Engineer: The site on our target, the archaeal large ribosomal subunit protein uL13, includes a lone tryptophan at the very end of the chain. The binder is a nanobody, numbered sequentially.

Target: MAVIDATNHVLGRLASIIAERAMEGEKIDIINAEKAIVIGKENSTVEKWMRRINLTRKGNPERGPKFPTRPDRILRNAIAGMLPKKTRYGKKTLKRVRVFIGVPERFANEKAETIRIALYNGKEDAMSLEELCKKLGAKW

Starting nanobody: QVQLQESGGGLVQAGGSLRLSCAASGSDFSIDLMGWYRQAPGKQREFVAISTEDGTNYAGSVKGRFTISRDNAKNTVYLQMNSLEPEDTAVYYCNVIADGWSYWGQGTQVTVSA

Computed backbone of the complex, before any changes:
Amino acid sequence: MAVIDATNHVLGRLASIIAERAMEGEKIDIINAEKAIVIGKENSTVEKWMRRINLTRKGNPERGPKFPTRPDRILRNAIAGMLPKKTRYGKKTLKRVRVFIGVPERFANEKAETIRIALYNGKEDAMSLEELCKKLGAKW
Amino acid sequence: QVQLQESGGGLVQAGGSLRLSCAASGSDFSIDLMGWYRQAPGKQREFVAISTEDGTNYAGSVKGRFTISRDNAKNTVYLQMNSLEPEDTAVYYCNVIADGWSYWGQGTQVTVSA
Repeated sequence: MAVIDATNHVLGRLASIIAERAMEGEKIDIINAEKAIVIGKENSTVEKWMRRINLTRKGNPERGPKFPTRPDRILRNAIAGMLPKKTRYGKKTLKRVRVFIGVPERFANEKAETIRIALYNGKEDAMSLEELCKKLGAKW
Repeated sequence: QVQLQESGGGLVQAGGSLRLSCAASGSDFSIDLMGWYRQAPGKQREFVAISTEDGTNYAGSVKGRFTISRDNAKNTVYLQMNSLEPEDTAVYYCNVIADGWSYWGQGTQVTVSA
């Protein structure tokens, strides 16, 4: 069982590594999901996510693709996208991963891991997942 | 293990300045990233600034007013806060990522009066 602090980790890079570790059988809890980083210019990033949300509205609102707007669900969906879809193995693997906003009380005294190759480098245009989600109208 | 000591908080009038410090100490360790977050009463902790060997970045609300810097010899990160506004009132937390682990300070209070 590992506890990983998503703070300052690039969303896609973090998701890829978590998926790999979960496929190897590791149970993983991720805290501070809202503090993950999305690379890209703010306006472009917000427009991209808004476009995905609007596709749900244009299609079948009850059955079309549903794009999450909460930080924990966005991170979990990114991890799920790295796994074999619609297989028992992929579904079982995803169950090994739990994602949280902030730091739930049970983790308050846990030492949290980081993943160096997924850390944001400070140079690229970026925004936090929290800032993105707030601009998408999410509340939690 | 790394221990963090934050300092430099306090009460200041609007338009004033403060400099926060966060010193990392312990056995030999390598710092990958140092940053500042803040939490106003009743709100979630939000990003303020980060510093890596490759660059820095800031929240839009503080860009141009706050400057993050680091002294690698002392393993210390600073946050120079200029043109402070009442909306900057919060507990400021240091985050340090070193040797694959995330460390958070206990926080220092910054209060900006009108």

How do they meet?

Analyst: All structures and binding effects here are computed, and none is measured in a laboratory. That tryptophan, W140, hydrogen bonds to the binder's framework Q44. CDR1 faces target N8 and R116, CDR2 meets Y120, N121 and K123, and CDR3 runs along K111 to T114. Each mutant is compared with its parent, the best design so far.

Engineer: Take L to Q at position 33 in CDR1, D to E at 54 in CDR2, and D to N at 99 and W to F at 101 in CDR3.

Analyst: Binder L33 rests on target N8, D54 on K123, and W101 on K111 through E113, while D99 has no stable partner. The mutant ranks better and becomes the parent. Q33 hydrogen bonds to N8 and the Y120 backbone and lies against L119, and the longer E54 reaches N121. N99 stays free, F101 loses A112, and binder I50 leaves Y120. The added hydrogen bonds plausibly help, though no mutation is isolated.

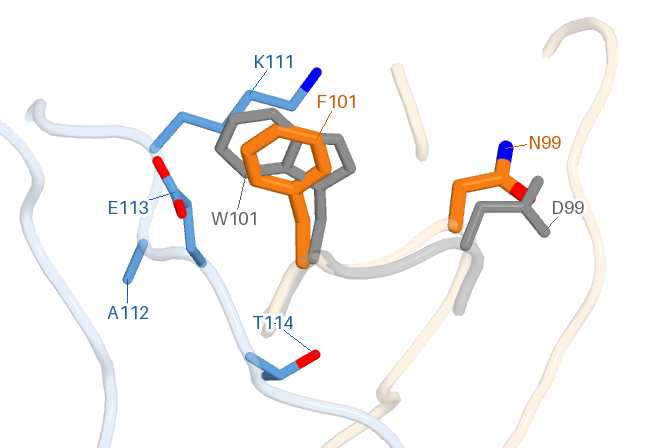
W to F at 101 and D to N at 99 near target K111 to T114, with old side chains gray, new ones orange and the target blue. These views use one predicted model apiece and draw its polar contacts as dashes; the description keeps to bonds found in a majority of the models.

Engineer: What about D to N at position 28 and F to L at 29?

Analyst: Neither CDR1 residue holds a lasting contact with the target. Predicted binding is improved, and both mutations carry forward. The new residues make no steady contact either, so the interface doesn't explain the gain.

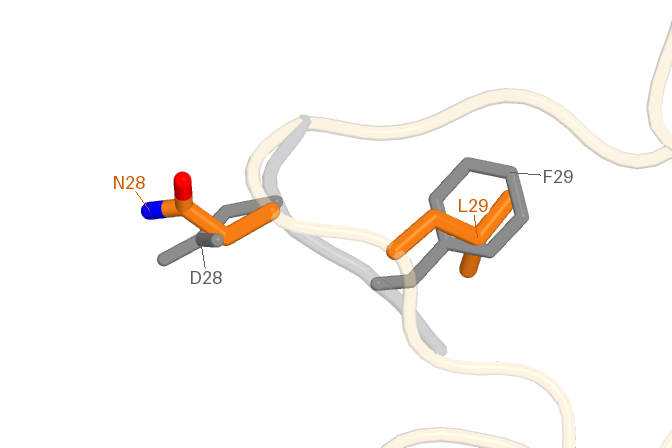
D to N at 28 and F to L at 29, with no target residue close enough to draw.

Engineer: And N to I at position 95, alone?

Analyst: N95, at the base of CDR3, only grazes target T7. This mutant is expected to be a stronger binder and is the new parent. I95 sits against T7, binder Y37 regains a hydrogen bond to N8, and the F101 backbone gains one to T114. A branched nonpolar side chain probably suits threonine's methyl group and settles its neighbors.

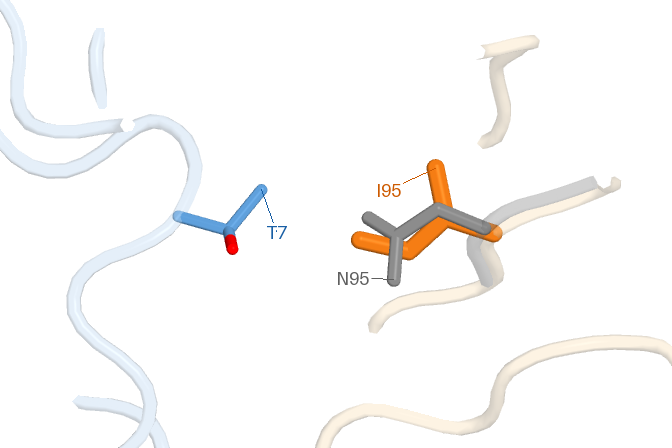
N to I at 95, beside target T7.

Engineer: Suppose we make D to S at position 32 and G to A at 100.

Analyst: In CDR1, D32 forms a salt bridge with target R116 and touches L119. In CDR3, G100 bonds to T114 through its backbone. Predicted affinity is lower, so the parent stays. A100 keeps those bonds, but S32 merely brushes L119, and F101 loses its T114 bond. Removing the charge opposite R116 is the likelier cost.

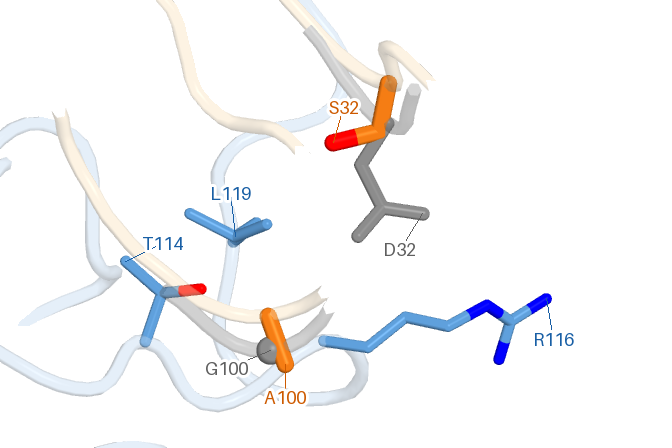
G to A at 100 and D to S at 32, with target T114, R116 and L119.

Engineer: How about Q to L at position 33, G to F at 55, S to L at 102 and Y to H at 103?

Analyst: Q33 bonds to target N8 and Y120, G55 skims N121, S102 bonds to D5 and the A112 backbone, and Y103 leans on K111. The mutant ranks far worse and is dropped. It has no reliable placement, so its contacts are unknown. Leucine lacks the polar groups used at 33 and 102, which may contribute.

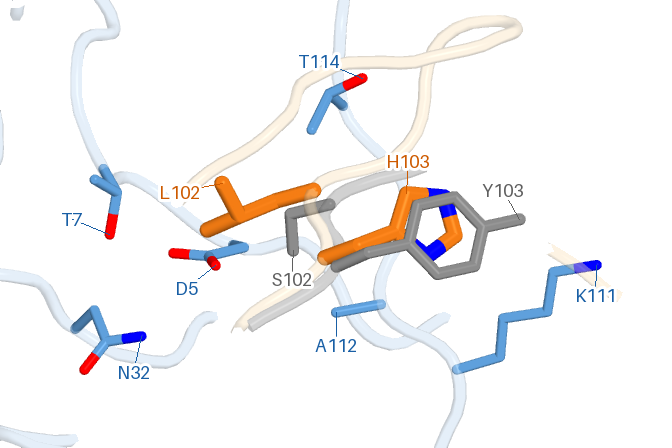
S to L at 102 and Y to H at 103, laid onto the parent's pose near target D5, K111 and A112.

Engineer: Try Q to L at position 33, E to D at 54, G to D at 100 and F to W at 101.

Analyst: Q33 links target N8 and Y120, E54 bonds to N121, and G100 and F101 hold T114 by their backbones. Predicted binding is greatly reduced, and we keep the parent. The binder shifts, L33 only touches N8, and D54 retains just K123. D100 keeps one T114 bond and W101 none. Losing hydrogen bonds in all three loops probably adds up.

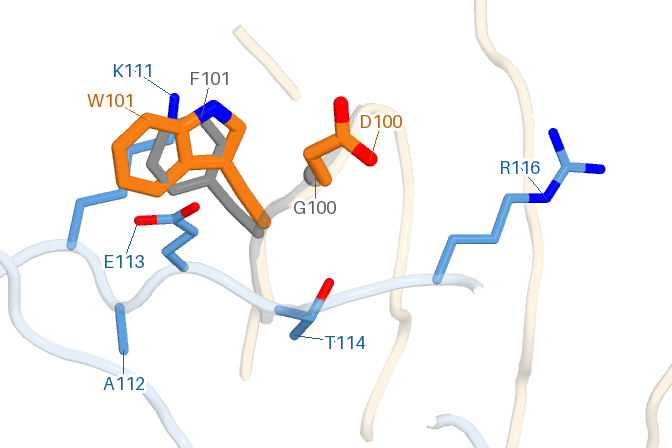
F to W at 101 and G to D at 100, along target K111 to T114 and R116.

Engineer: What happens with D to R at position 32, T to L at 52, E to T at 54 and N to T at 57?

Analyst: D32 pairs with target R116. In CDR2, T52 and E54 bond to N121, and N57 to Y120. By the model, this mutant is much less likely to bind, and it is set aside. No dependable pose emerges. Arginine facing R116 could repel it, but three CDR2 hydrogen bonds are also at risk.

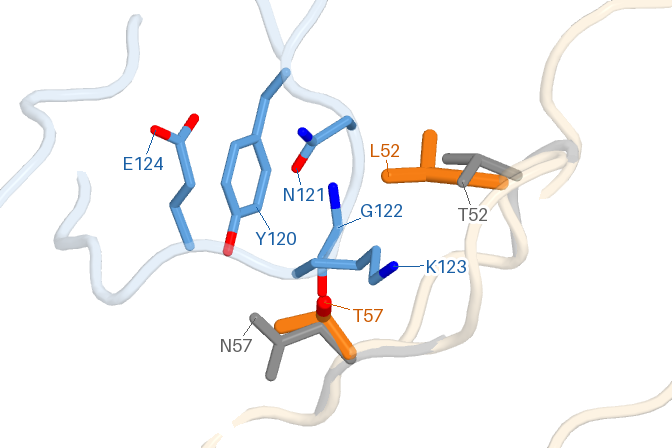
T to L at 52 and N to T at 57, overlaid on the parent's pose beside target Y120 to E124.

Engineer: Consider D to G at position 32 with G to E at 100.

Analyst: These residues provide the bridge to target R116 and backbone bonds to T114. The pair ranks worse, leaving the parent in place. E100 preserves its bonds, but G32 has no steady partner, E54 lets go of N121, and F101 loses its T114 bond. As with serine, the missing salt bridge is a reasonable suspect.

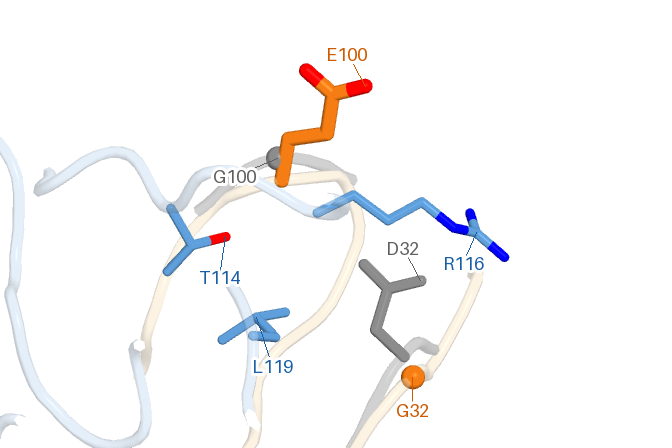
G to E at 100 and D to G at 32, near target T114, R116 and L119.

Engineer: And S to D at position 30, Q to N at 33, I to N at 95 and N to D at 99?

Analyst: S30 in CDR1 and N99 have no regular partners. Q33 spans target N8, L119 and Y120, and I95 rests on T7. A weaker binder is expected, so none carries forward. D30 gains a salt bridge to R116 and D99 stays free, but N33 and N95 only graze the target, and E54 loses N121. Asparagine seems too short at 33 and too polar at 95.

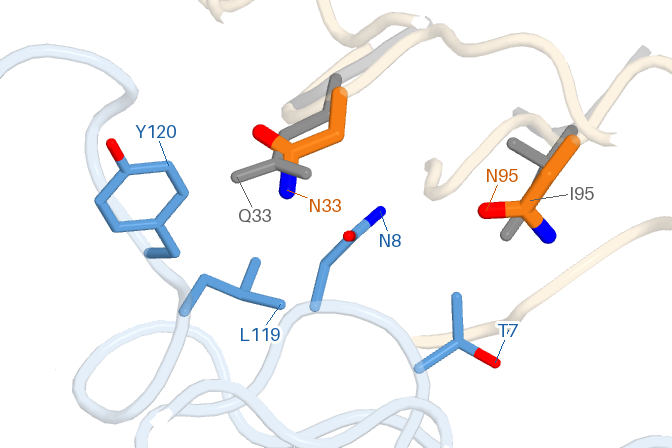
Q to N at 33 and I to N at 95, with target T7, N8, L119 and Y120.

Engineer: Take D to Y at position 32, N to I at 57, I to V at 97 and F to L at 101.

Analyst: D32 bridges to target R116, N57 bonds to Y120, I97 in CDR3 nestles against T114 and L119, and F101 covers K111 through E113. Predicted affinity is far lower, and the parent stands. The mutant's placement is uncertain. It gives up a charge, an amide and some nonpolar bulk, any of which might matter.

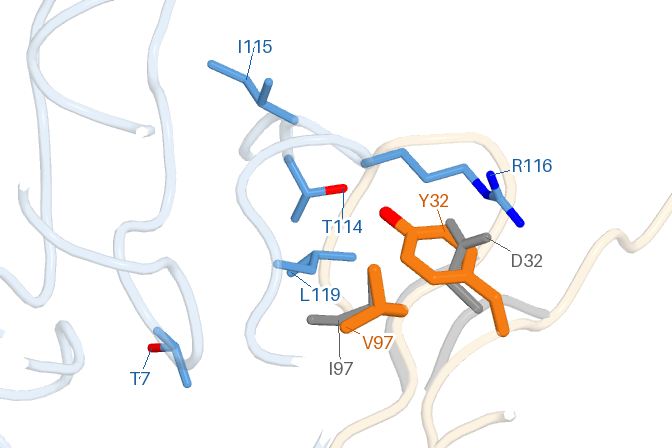
D to Y at 32 and I to V at 97, placed on the parent's pose near target T114, R116 and L119.

Engineer: What of T to Y at position 52, T to H at 56, I to L at 95 and F to T at 101?

Analyst: T52 bonds to the target's N121 backbone, T56 skims G122, I95 meets T7, and F101 lies along K111 through E113. This one ranks much worse and isn't kept. The pose moves: Y52 touches N121 without bonding, H56 is free, L95 turns to N8, and T101 bonds to D5. Framework Q44 and F47 gain contacts, but Y37 and R45 leave target K35. The altered shapes apparently favor a poorer seating.

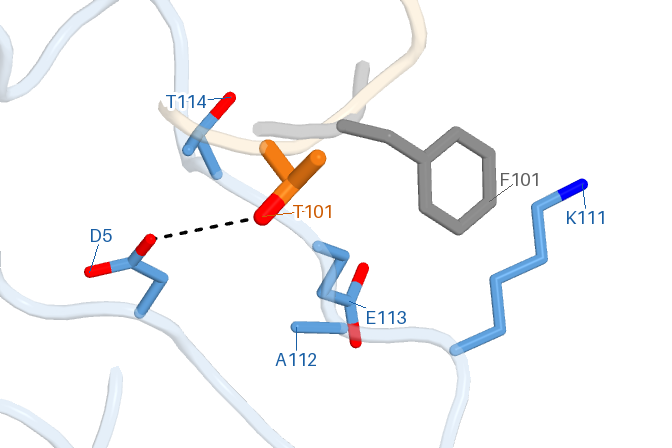
F to T at 101, with target D5 and K111 to T114.

Engineer: How do Q to I at position 33 and E to Q at 54 fare?

Analyst: Q33 bonds to target N8 and Y120, while E54 bonds to N121 and lies against K123. Predicted binding is sharply reduced, so the parent remains. Both replacements still touch the target, but without those hydrogen bonds, and the Y37 and F101 bonds go too. Contact alone seems insufficient here, and Q54 also lacks a charge to complement K123.

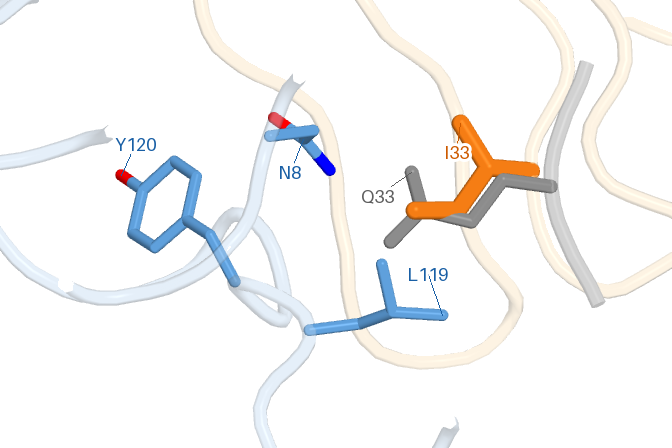
Q to I at 33, among target N8, L119 and Y120.

Engineer: And Q to L at position 33 with T to V at 52?

Analyst: Both old side chains are polar, Q33 bonding to target N8 and Y120, and T52 to the N121 backbone. The model makes this mutant far less likely to bind, and it is discarded. L33 and V52 touch N8 and N121 without bonding, and Y37 and E54 lose their bonds to those residues. Valine has threonine's shape without its hydroxyl, which suggests that chemistry matters beyond fit.

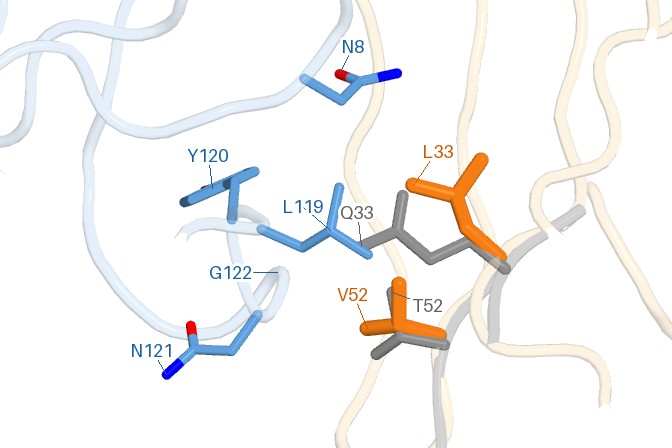
T to V at 52 and Q to L at 33, with target N8 and L119 to G122.

Engineer: Suppose I to L at position 50, N to Q at 57, F to H at 101 and S to H at 102.

Analyst: In CDR2, I50 rests on target Y120 and N57 bonds to it. F101 lines K111 through E113, and S102 bonds to D5 and A112. A much weaker binder is predicted, so we stay with the parent. No pose is trustworthy. Histidine might crowd serine's spot beside D5, but the cause is unresolved.

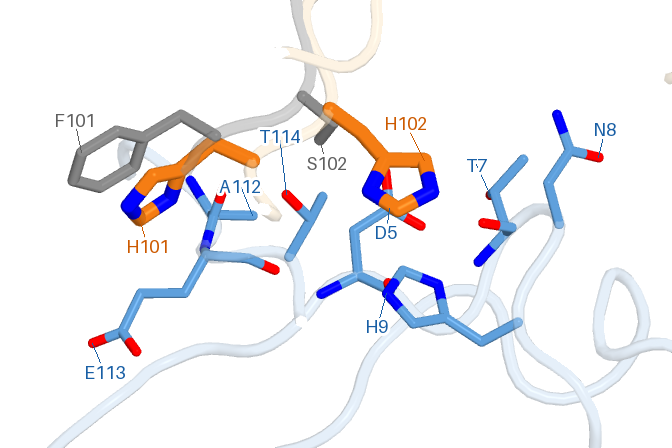
S to H at 102 and F to H at 101, set on the parent's pose near target D5 and A112 to T114.

Engineer: What about Q to S at position 33, E to D at 53, N to K at 57 and F to W at 101?

Analyst: Q33 and N57 both bond to target Y120, E53 in CDR2 brushes R116, and F101 covers K111 through E113. The mutant ranks far worse and is not carried forward. It finds no convincing pose. Serine may be too short, and lysine may suit Y120 poorly, though neither is tested alone.

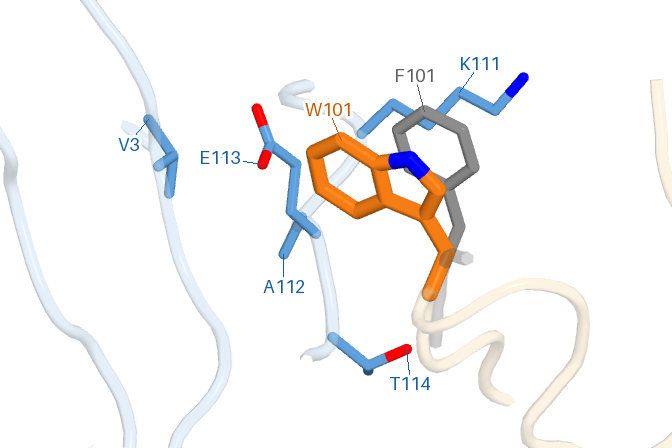
F to W at 101, superimposed on the parent's pose beside target K111 to T114.

Engineer: Take Q to A at position 33, E to D at 54, G to D at 100 and F to W at 101.

Analyst: Q33 ties into target N8 and Y120, E54 into N121, and G100 and F101 into T114. Predicted affinity is much lower, and the parent holds. D100 and W101 keep the T114 bonds, but A33 hardly reaches N8, D54 touches N121 without bonding, and Y37 loses its N8 bond. That points toward the losses in CDR1 and CDR2.

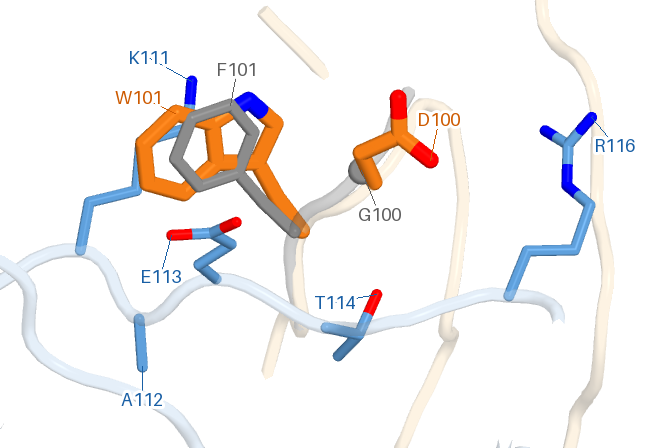
F to W at 101 and G to D at 100, with target K111 to T114 and R116.

Engineer: Which design comes out best overall?

Analyst: The third mutant, which combines N28, L29, Q33, E54, I95, N99 and F101. It ranks far better than the start, with a confidently predicted interface.

Final nanobody: QVQLQESGGGLVQAGGSLRLSCAASGSNLSIDQMGWYRQAPGKQREFVAISTEEGTNYAGSVKGRFTISRDNAKNTVYLQMNSLEPEDTAVYYCIVIANGFSYWGQGTQVTVSA

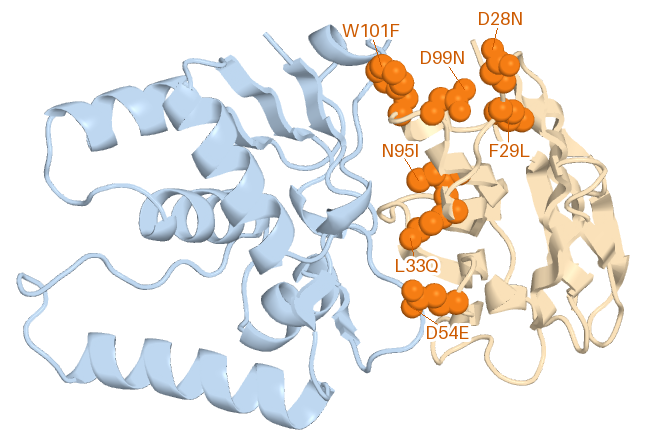
The final complex, with the target pale blue, the binder pale orange and side chains that differ from the start as orange spheres.

Engineer: So what does this target want from a binder?

Analyst: The predictions favor polar side chains with the right reach: an acid at binder position 32 for target R116, glutamine at 33 for N8 and the Y120 backbone, T52 and E54 for N121, and N57 for Y120. In CDR3 they favor isoleucine at 95 against T7, the only mutation tested alone. The best design also keeps nonpolar I97 against L119, an aromatic at 101, a small hydroxyl at 102 for D5, and backbone bonds to A112 and T114. Framework Y37, Q44, R45 and W104 complete the interface.

Most of these preferences are inferred from combined mutations. With that caution, the predictions argue against removing the charge at 32, putting shorter or nonpolar residues at 33, and trading CDR2's hydrogen bonds for contact alone.